Mutating a minibinder against an inhibitor I9 domain-containing protein

The target was an inhibitor I9 domain-containing protein from Agaricomycetes, or possibly one domain of it.

Target sequence: MPNKYIVVFKDDVTQEQIDEYARNVDQNGGQVTNRYTDVLKGFAAQITDTQLQTFQSLQGEGIIDYVGVFWASAFGDLHR

Starting binder sequence: MEEIRRRLEEAEDRFDEQLILYRFVMRKIRRKERAGQPPSEKEIRAVEEMIRNLEEYAELIEELRRRLQ

Predicted complex (target, then binder):
């Protein structure tokens, strides 16, 4: 089962570009679960390892500000 | 018991998602404040909503865990 990730795009990336990436996730074995369009631009999604590598390659000088897993609840973060 | 476990997993995932988003927005706000700029009204409302959501998920998680004992 694909891991769940949050993908945040840089502020200058258009919503149309973000929507294209979201469609590609859905079409290639992943599943977008939430979209962020206001203060943050991006989405939450289950993605494959290949999709993760693609998003990771777009960090730094690319269009992605952050990509990270959020299945951390299995590691005890819920003890607060 | 399967439904309670499923609801717990969903609540945990939503909490983790909100926490990551909250941390990212707070980092953005702190960076703006160091540059002499206040957070926007949208950023303030988003943070307040995120805090409220985190509290609600935490309470639900606590209750669901108690029911699994």
């Amino acid at each position: 089962m694909p891991n769940k990730y949050i993908v945040v795009f840089k502020d200058d990336v258009t919503q149309e570009q973000i929507d294209e990436y979201a469609r590609n996730v859905d079409q290639n074995g992943g599943q977008v679960t939430n979209r962020y369009t206001d203060v943050l631009k991006g989405f939450a999604a289950q993605i494959t390892d290949t999709q993760l590598q693609t998003f990771q390659s777009l960090q730094g000088e690319g269009i992605i500000d952050y990509v990270g897993v959020f299945w951390a609840s299995a590691f005890g973060d819920l003890h607060r | 018991m399967e439904e309670i476990r499923r609801r717990l997993e969903e609540a945990e995932d939503r909490f983790d998602e909100q926490l990551i988003l909250y941390r990212f927005v707070m980092r953005k706000i702190r960076r703006k404040e160091r540059a002499g700029q206040p957070p926007s009204e949208k950023e303030i409302r988003a943070v307040e909503e995120m805090i409220r959501n985190l509290e609600e998920y935490a309470e639900l998680i606590e209750e669901l865990r108690r029911r699994l004992q």

Every structure and every effect reported here was computed rather than measured.

The first mutant carried F24Y, in the binder's first helix. On this prediction, the mutation would make binding stronger. F24 had rested against target V8, L40 and D65. Tyrosine kept those contacts, reached target Y66 and hydrogen-bonded to target D65, so the site seemed to suit a hydrophobic ring with a polar tip. Although binder V25 and K28 lost contacts around target V39, this mutant became the reference, the best design so far and the base for further mutations.

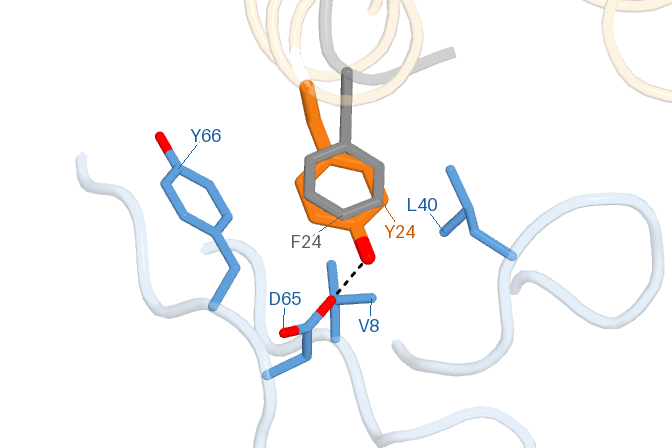
F24Y beside target V8, L40, D65 and Y66, with the old side chain in gray, the new one in orange and target residues in blue. Dashes in these pictures mark polar contacts in a single prediction; the text goes by what most predictions agree on, which may be fewer bonds.

With K42W, in the second helix, engagement with the target was expected to be severely impaired. K42 had formed a salt bridge with target D38, and the mutant could not be placed on the target with confidence. A bulky, uncharged ring was probably a poor partner for this acidic loop residue, and K42 stayed.

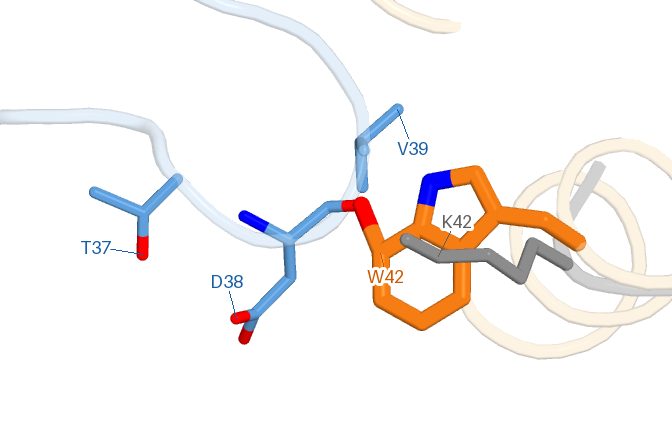
K42W beside target T37, D38 and V39.

The R27K mutant was predicted to associate about as readily as the reference. R27, in the first helix, had only grazed target Y66, and lysine kept the charge without finding a steady partner. The mutation was not kept.

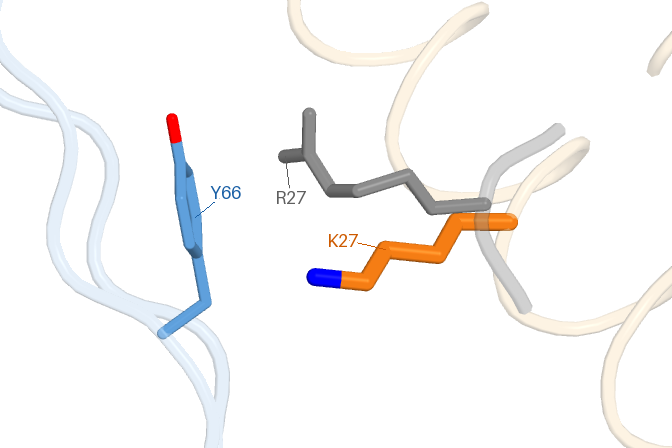
R27K beside target Y66.

Given E17D, the binder was expected to fall far short of the reference. From the first helix, E17 had hydrogen-bonded to N34 and Y36 on a target strand and leaned on target F70. The mutant had no reliable bound arrangement. Aspartate has the same charge but is one carbon shorter, which suggested that reach mattered here. E17 stayed.

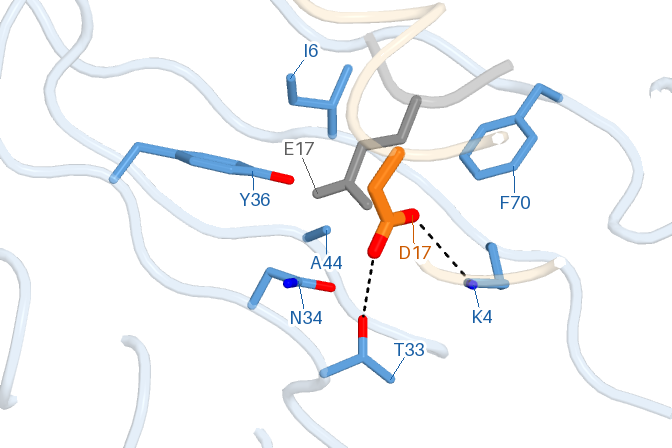
E17D among target residues including N34, Y36 and F70.

Where A58G was made, the computed affinity climbed. Neither alanine nor glycine at this second-helix position touched the target steadily, so the contacts did not explain the gain. The mutation was carried forward.

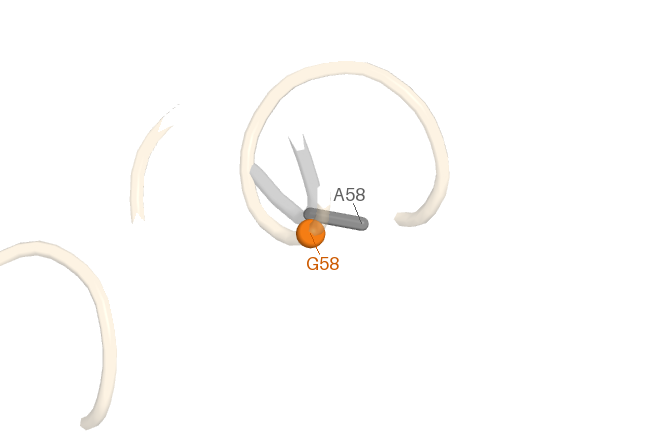
A58G, with no target residue near enough to be drawn.

Next came E9I and D13Y, both in the first helix, which together were predicted to strengthen binding. D13 had formed a salt bridge with target K4 and touched target F70. With the binder in a shifted position, Y13 lay against both and hydrogen-bonded to target T33, while binder R14 no longer sat near the like charge of target K4. Position 9 had no steady contact before or after. That made the tyrosine the likelier contributor, though it was not tested alone. Both mutations entered the reference.

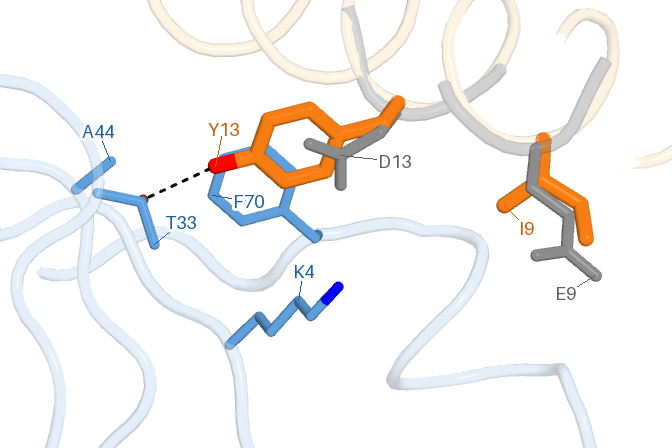
D13Y and E9I, with target K4, T33, A44 and F70.

When the binder took on Y13Q and L21F, its modelled engagement was badly impaired. No dependable complex emerged. Glutamine removed the ring that had covered target K4 and F70, while phenylalanine may have crowded the space that L21 filled among target I6, Y36 and L40. Either could have been responsible, and both were discarded.

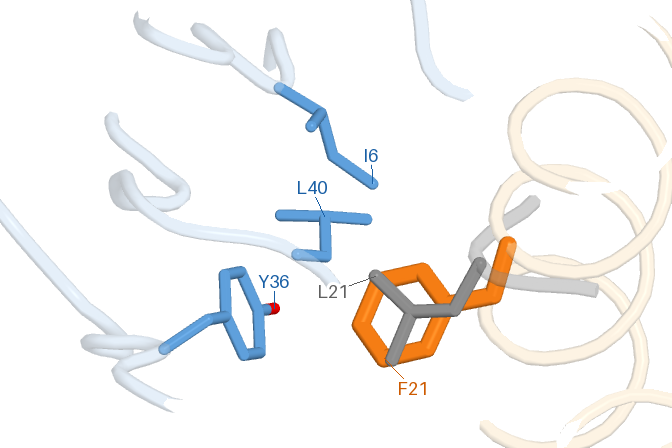
L21F beside target I6, Y36 and L40.

The mutant with D16G and L21V was predicted to associate about as readily as the reference. Glycine gave up D16's hydrogen bonds to the backbone of target W71 and A72 and most of its packing, while valine kept all of leucine's partners. Binder E12 and Y13 gained contact with target W71, perhaps offsetting the losses. The reference did not change.

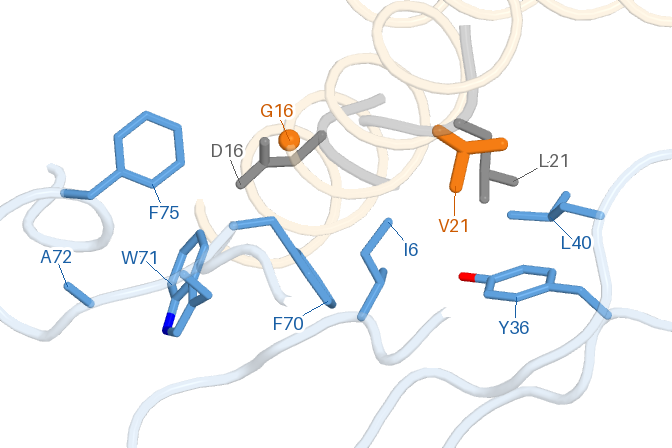
L21V and D16G, with target I6, Y36, L40, F70, W71 and A72.

Given M1S, F15H, I20V and A46F together, the binder was expected to surpass the reference. In the second helix, A46 had touched only target V39, whereas F46 also covered target L40, plausibly burying more of that hydrophobic loop. V20 kept I20's contact with target I6 but lost target F70, and binder positions 1 and 15 had no steady contacts either way. Binder L8, I9 and E12 also gained contacts with target A74, F75 and A72, respectively, although Y13's hydrogen bond to target T33 and K28's salt bridge to target D11 disappeared. No single mutation could be credited, and all four were kept.

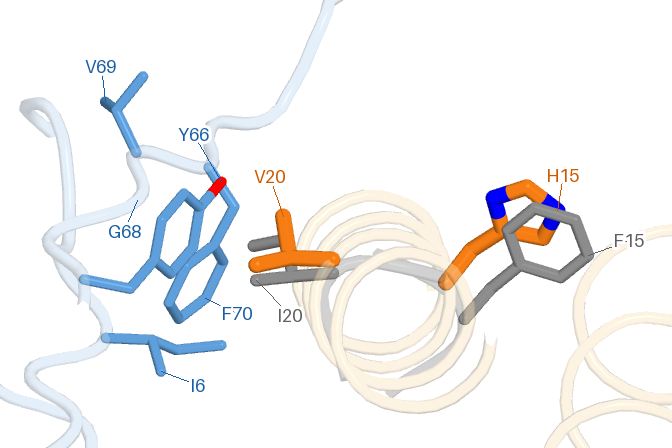
I20V and F15H, with target I6, Y66, G68, V69 and F70.

Where E43N and F46Y were made, predicted affinity dropped sharply. E43 had only brushed target V39, and N43 had no steady partner. Y46 still covered target V39 and L40, but the recently gained contacts with target A72, A74 and F75 were lost. A hydroxyl may have been costly against this nonpolar patch, though the local contacts hardly explained so large a fall. Neither mutation was kept.

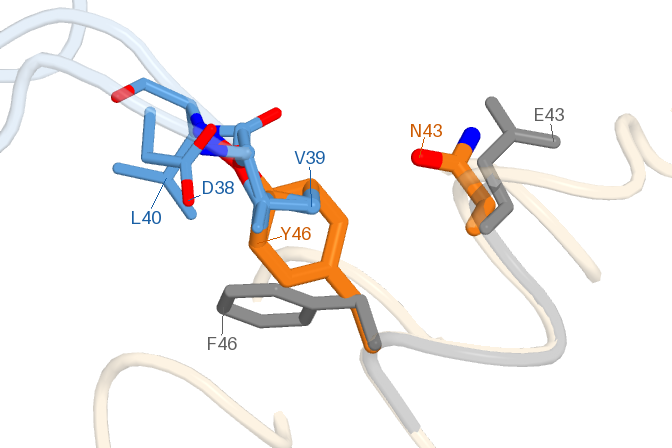
F46Y and E43N beside target D38, V39 and L40, with the old binder laid onto the new pose.

V20F with F46L was predicted to make binding weaker. F20 spread beyond target I6 to target Y66, G68, V69 and F70, while L46 lost target L40. Binder L8, I9 and E12 again lost contacts. Touching more residues at one position thus did not ensure a better design: the large ring may have displaced the helix, or leucine may have covered the loop too poorly. The reference stood.

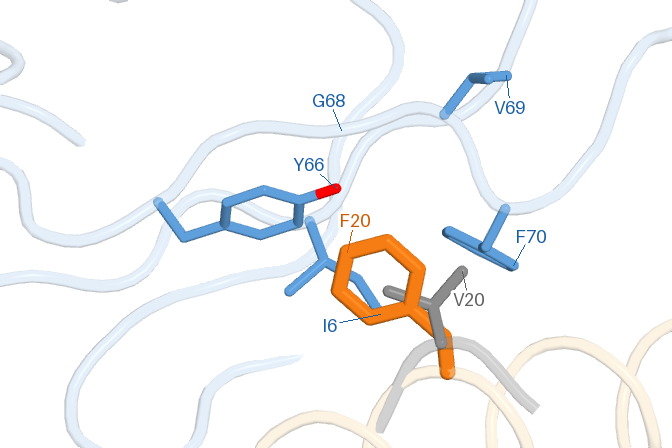
V20F beside target I6, Y66, G68, V69 and F70.

With I9E and Y13D, which restored two starting residues, engagement was expected to be impaired. E9 lost I9's contacts with target A74 and F75. D13 regained the salt bridge to target K4, but gave up Y13's packing against target M1, K4, F70, W71 and A72 and its hydrogen bonds to the target backbone. Broad packing appeared to be worth more here than a charge pair, and I9 and Y13 stayed.

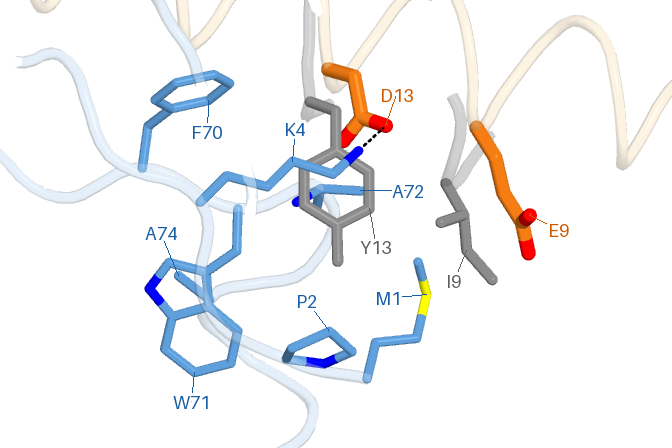
Y13D and I9E, with target M1, P2, K4, F70, W71, A72 and A74.

The mutant with D16G and L54I was predicted to associate more readily than the reference. Glycine lost a hydrogen bond to the backbone of target W71 and barely met target F70, while position 54, in the second helix, made no steady contact in either form. Binder V20 now reached target F70, and I9 traded target F75 for target M1. Removing a side chain may have let the helix settle, but D16G had brought no gain alongside L21V, so its share remained uncertain. Both mutations were carried forward.

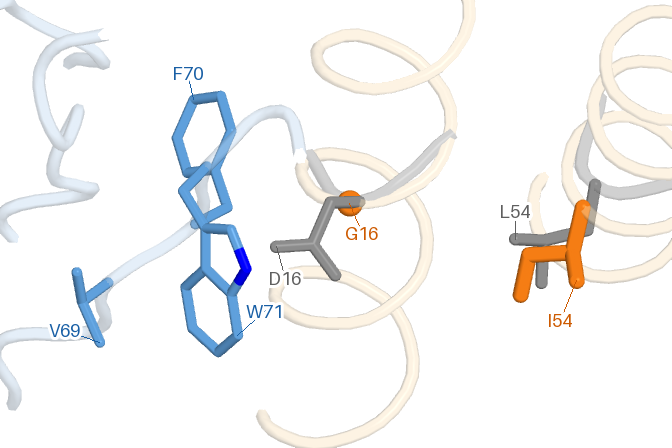
D16G and L54I, with target V69, F70 and W71.

Given G16V and E17V, the binder was expected to fall well below the reference. Both valines touched target F70, but the hydrogen bonds to target N34 and Y36 vanished and the binder shifted. Valine cannot replace glutamate's polar interactions, and its branched side chain also fits helices less well. The pair was dropped.

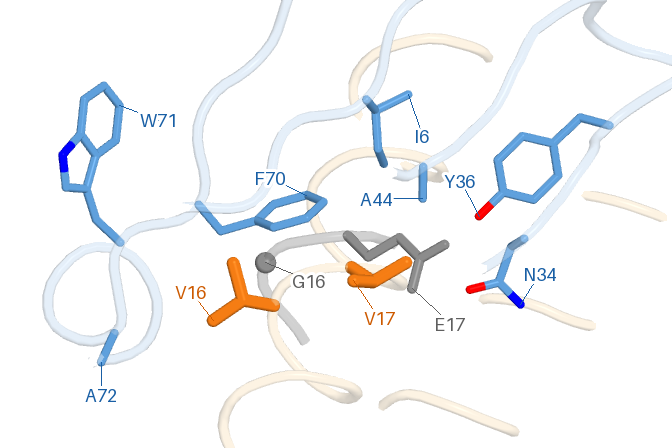
E17V and G16V among target residues including N34, Y36, F70 and W71.

Where E17M and Y24L were made, modelled affinity fell steeply. Methionine reached target N34 and F70 without reproducing glutamate's hydrogen bonds. L24 kept target L40 and Y66 but lost target V8 and the hydrogen bond to target D65. A new salt bridge from binder R27 to target D65 apparently could not compensate, and the reference was retained.

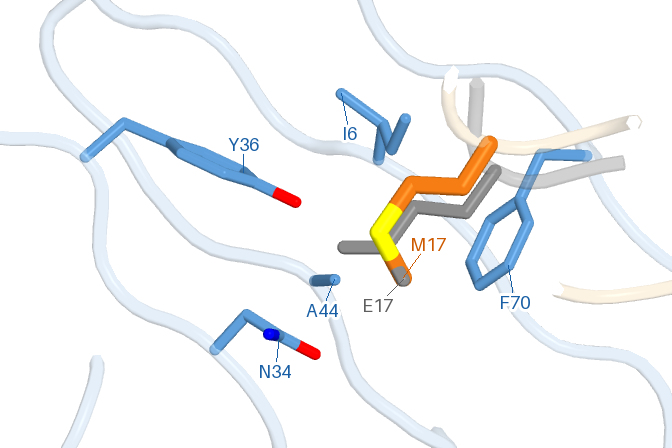
E17M beside target I6, N34, Y36, A44 and F70.

R5P, according to the prediction, would leave binding about the same. Neither residue contacted the target steadily. Proline usually disrupts helices, but may have been tolerated so near the start of the first one. It was not adopted.

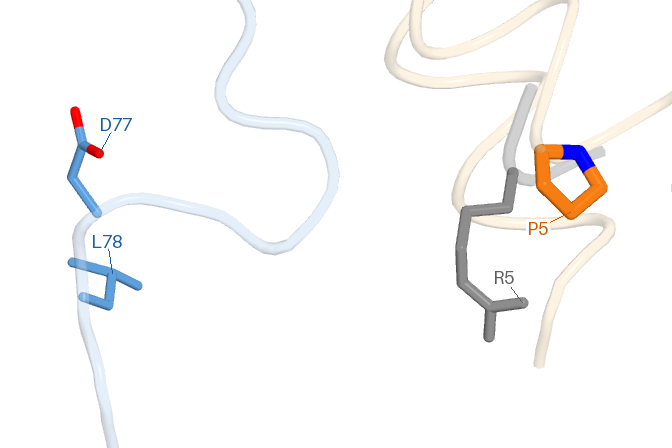
R5P, with target D77 and L78.

When the binder took on G16Y and E17M, its predicted engagement was greatly impaired. Y16 lay against target F70, W71 and F75, but the binder shifted and M17 touched only target F70. The added aromatic packing seemingly did not repay the missing hydrogen bonds to target N34 and Y36, and the bulk may itself have moved the helix. Neither mutation was kept.

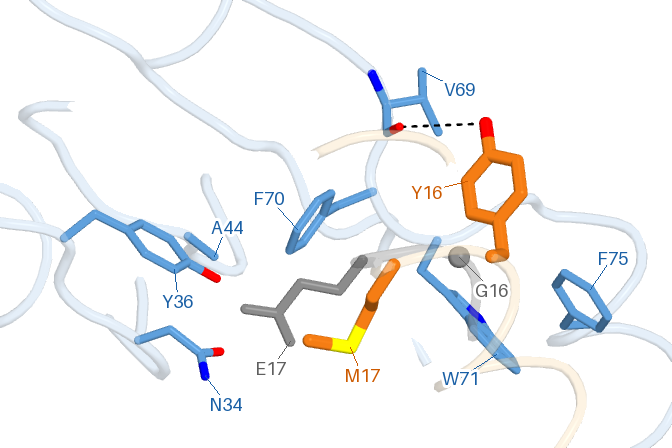
E17M and G16Y among target residues including N34, Y36, F70, W71 and F75.

The mutant with L21F and Y24F was predicted to associate far less readily than the reference. Its position on the target could not be established. Y24F removed the hydroxyl that bonded to target D65, reversing an earlier gain. L21F had now appeared in two heavy losses, consistent with crowding near target I6, Y36 and L40, although it was never tested alone. Both were discarded.

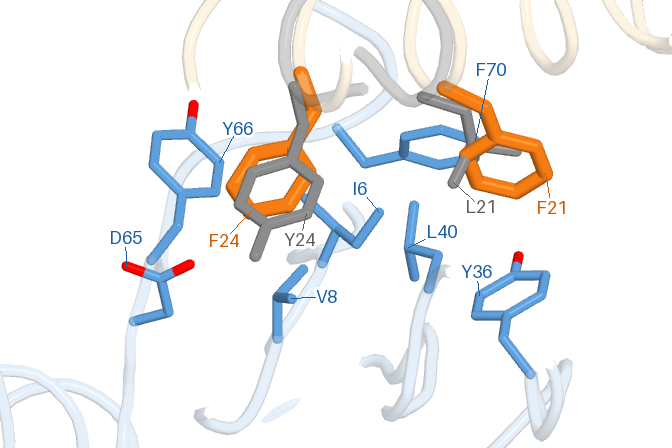
Y24F and L21F, with target I6, V8, Y36, L40, D65 and Y66.

Given L8Y and E43K, the binder was expected to roughly equal the reference. Y8 touched target F75 instead of target A74, and K43 only skimmed target V39, as E43 had. Tolerance of this charge reversal hinted that F46Y, more than E43N, lay behind the earlier loss with that pair. The reference remained unchanged.

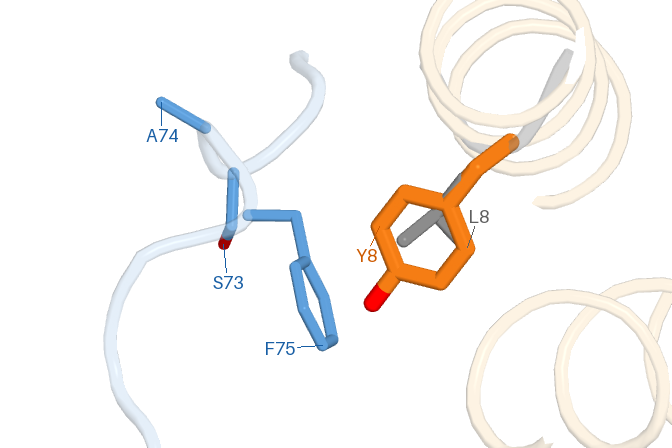
L8Y beside target S73, A74 and F75.

The best design overall was therefore the reference established by D16G and L54I, which was predicted to bind far better than the starting binder. It carried M1S, E9I, D13Y, F15H, D16G, I20V, F24Y, A46F, L54I and A58G.

Final binder sequence: SEEIRRRLIEAEYRHGEQLVLYRYVMRKIRRKERAGQPPSEKEIRFVEEMIRNIEEYGELIEELRRRLQ

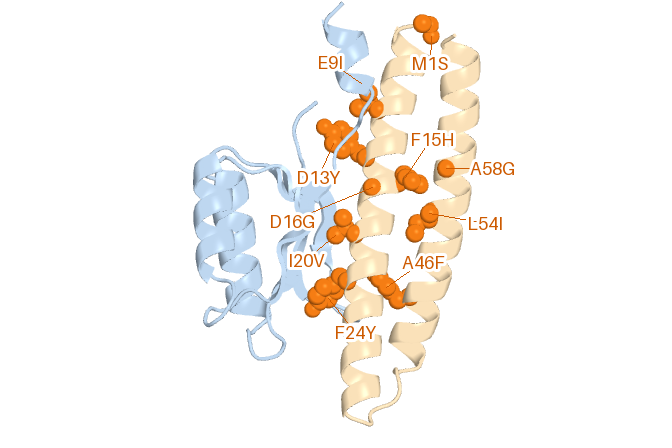
The whole final complex, with the target in pale blue, the binder in pale orange and side chains that differ from the start as orange spheres.

For this target, the predictions favored a first helix that combined hydrophobic packing with well-placed hydrogen bonds. The clearest preferences were glutamate at binder position 17, long enough to bond to target N34 and Y36, and tyrosine at 24, lying against target V8, L40 and Y66 while bonding to target D65. On the second helix, they favored keeping the positively charged K42 opposite target D38.

Less directly, the combined mutations favored tyrosine at binder position 13 against target K4 and F70, modest aliphatic side chains at 20 and 21 over target I6, and phenylalanine at 46 on target V39 and L40. Glycine fitted at 16, and binder L8, I9 and E12 extended the interface to target A72 through A74. The predictions argued against shortening E17 or making it nonpolar, replacing K42 with tryptophan, and removing the hydroxyl of Y24. With less certainty, they also argued against bulky residues at 16, 20 or 21, losing the ring at 13, and placing tyrosine or leucine at 46.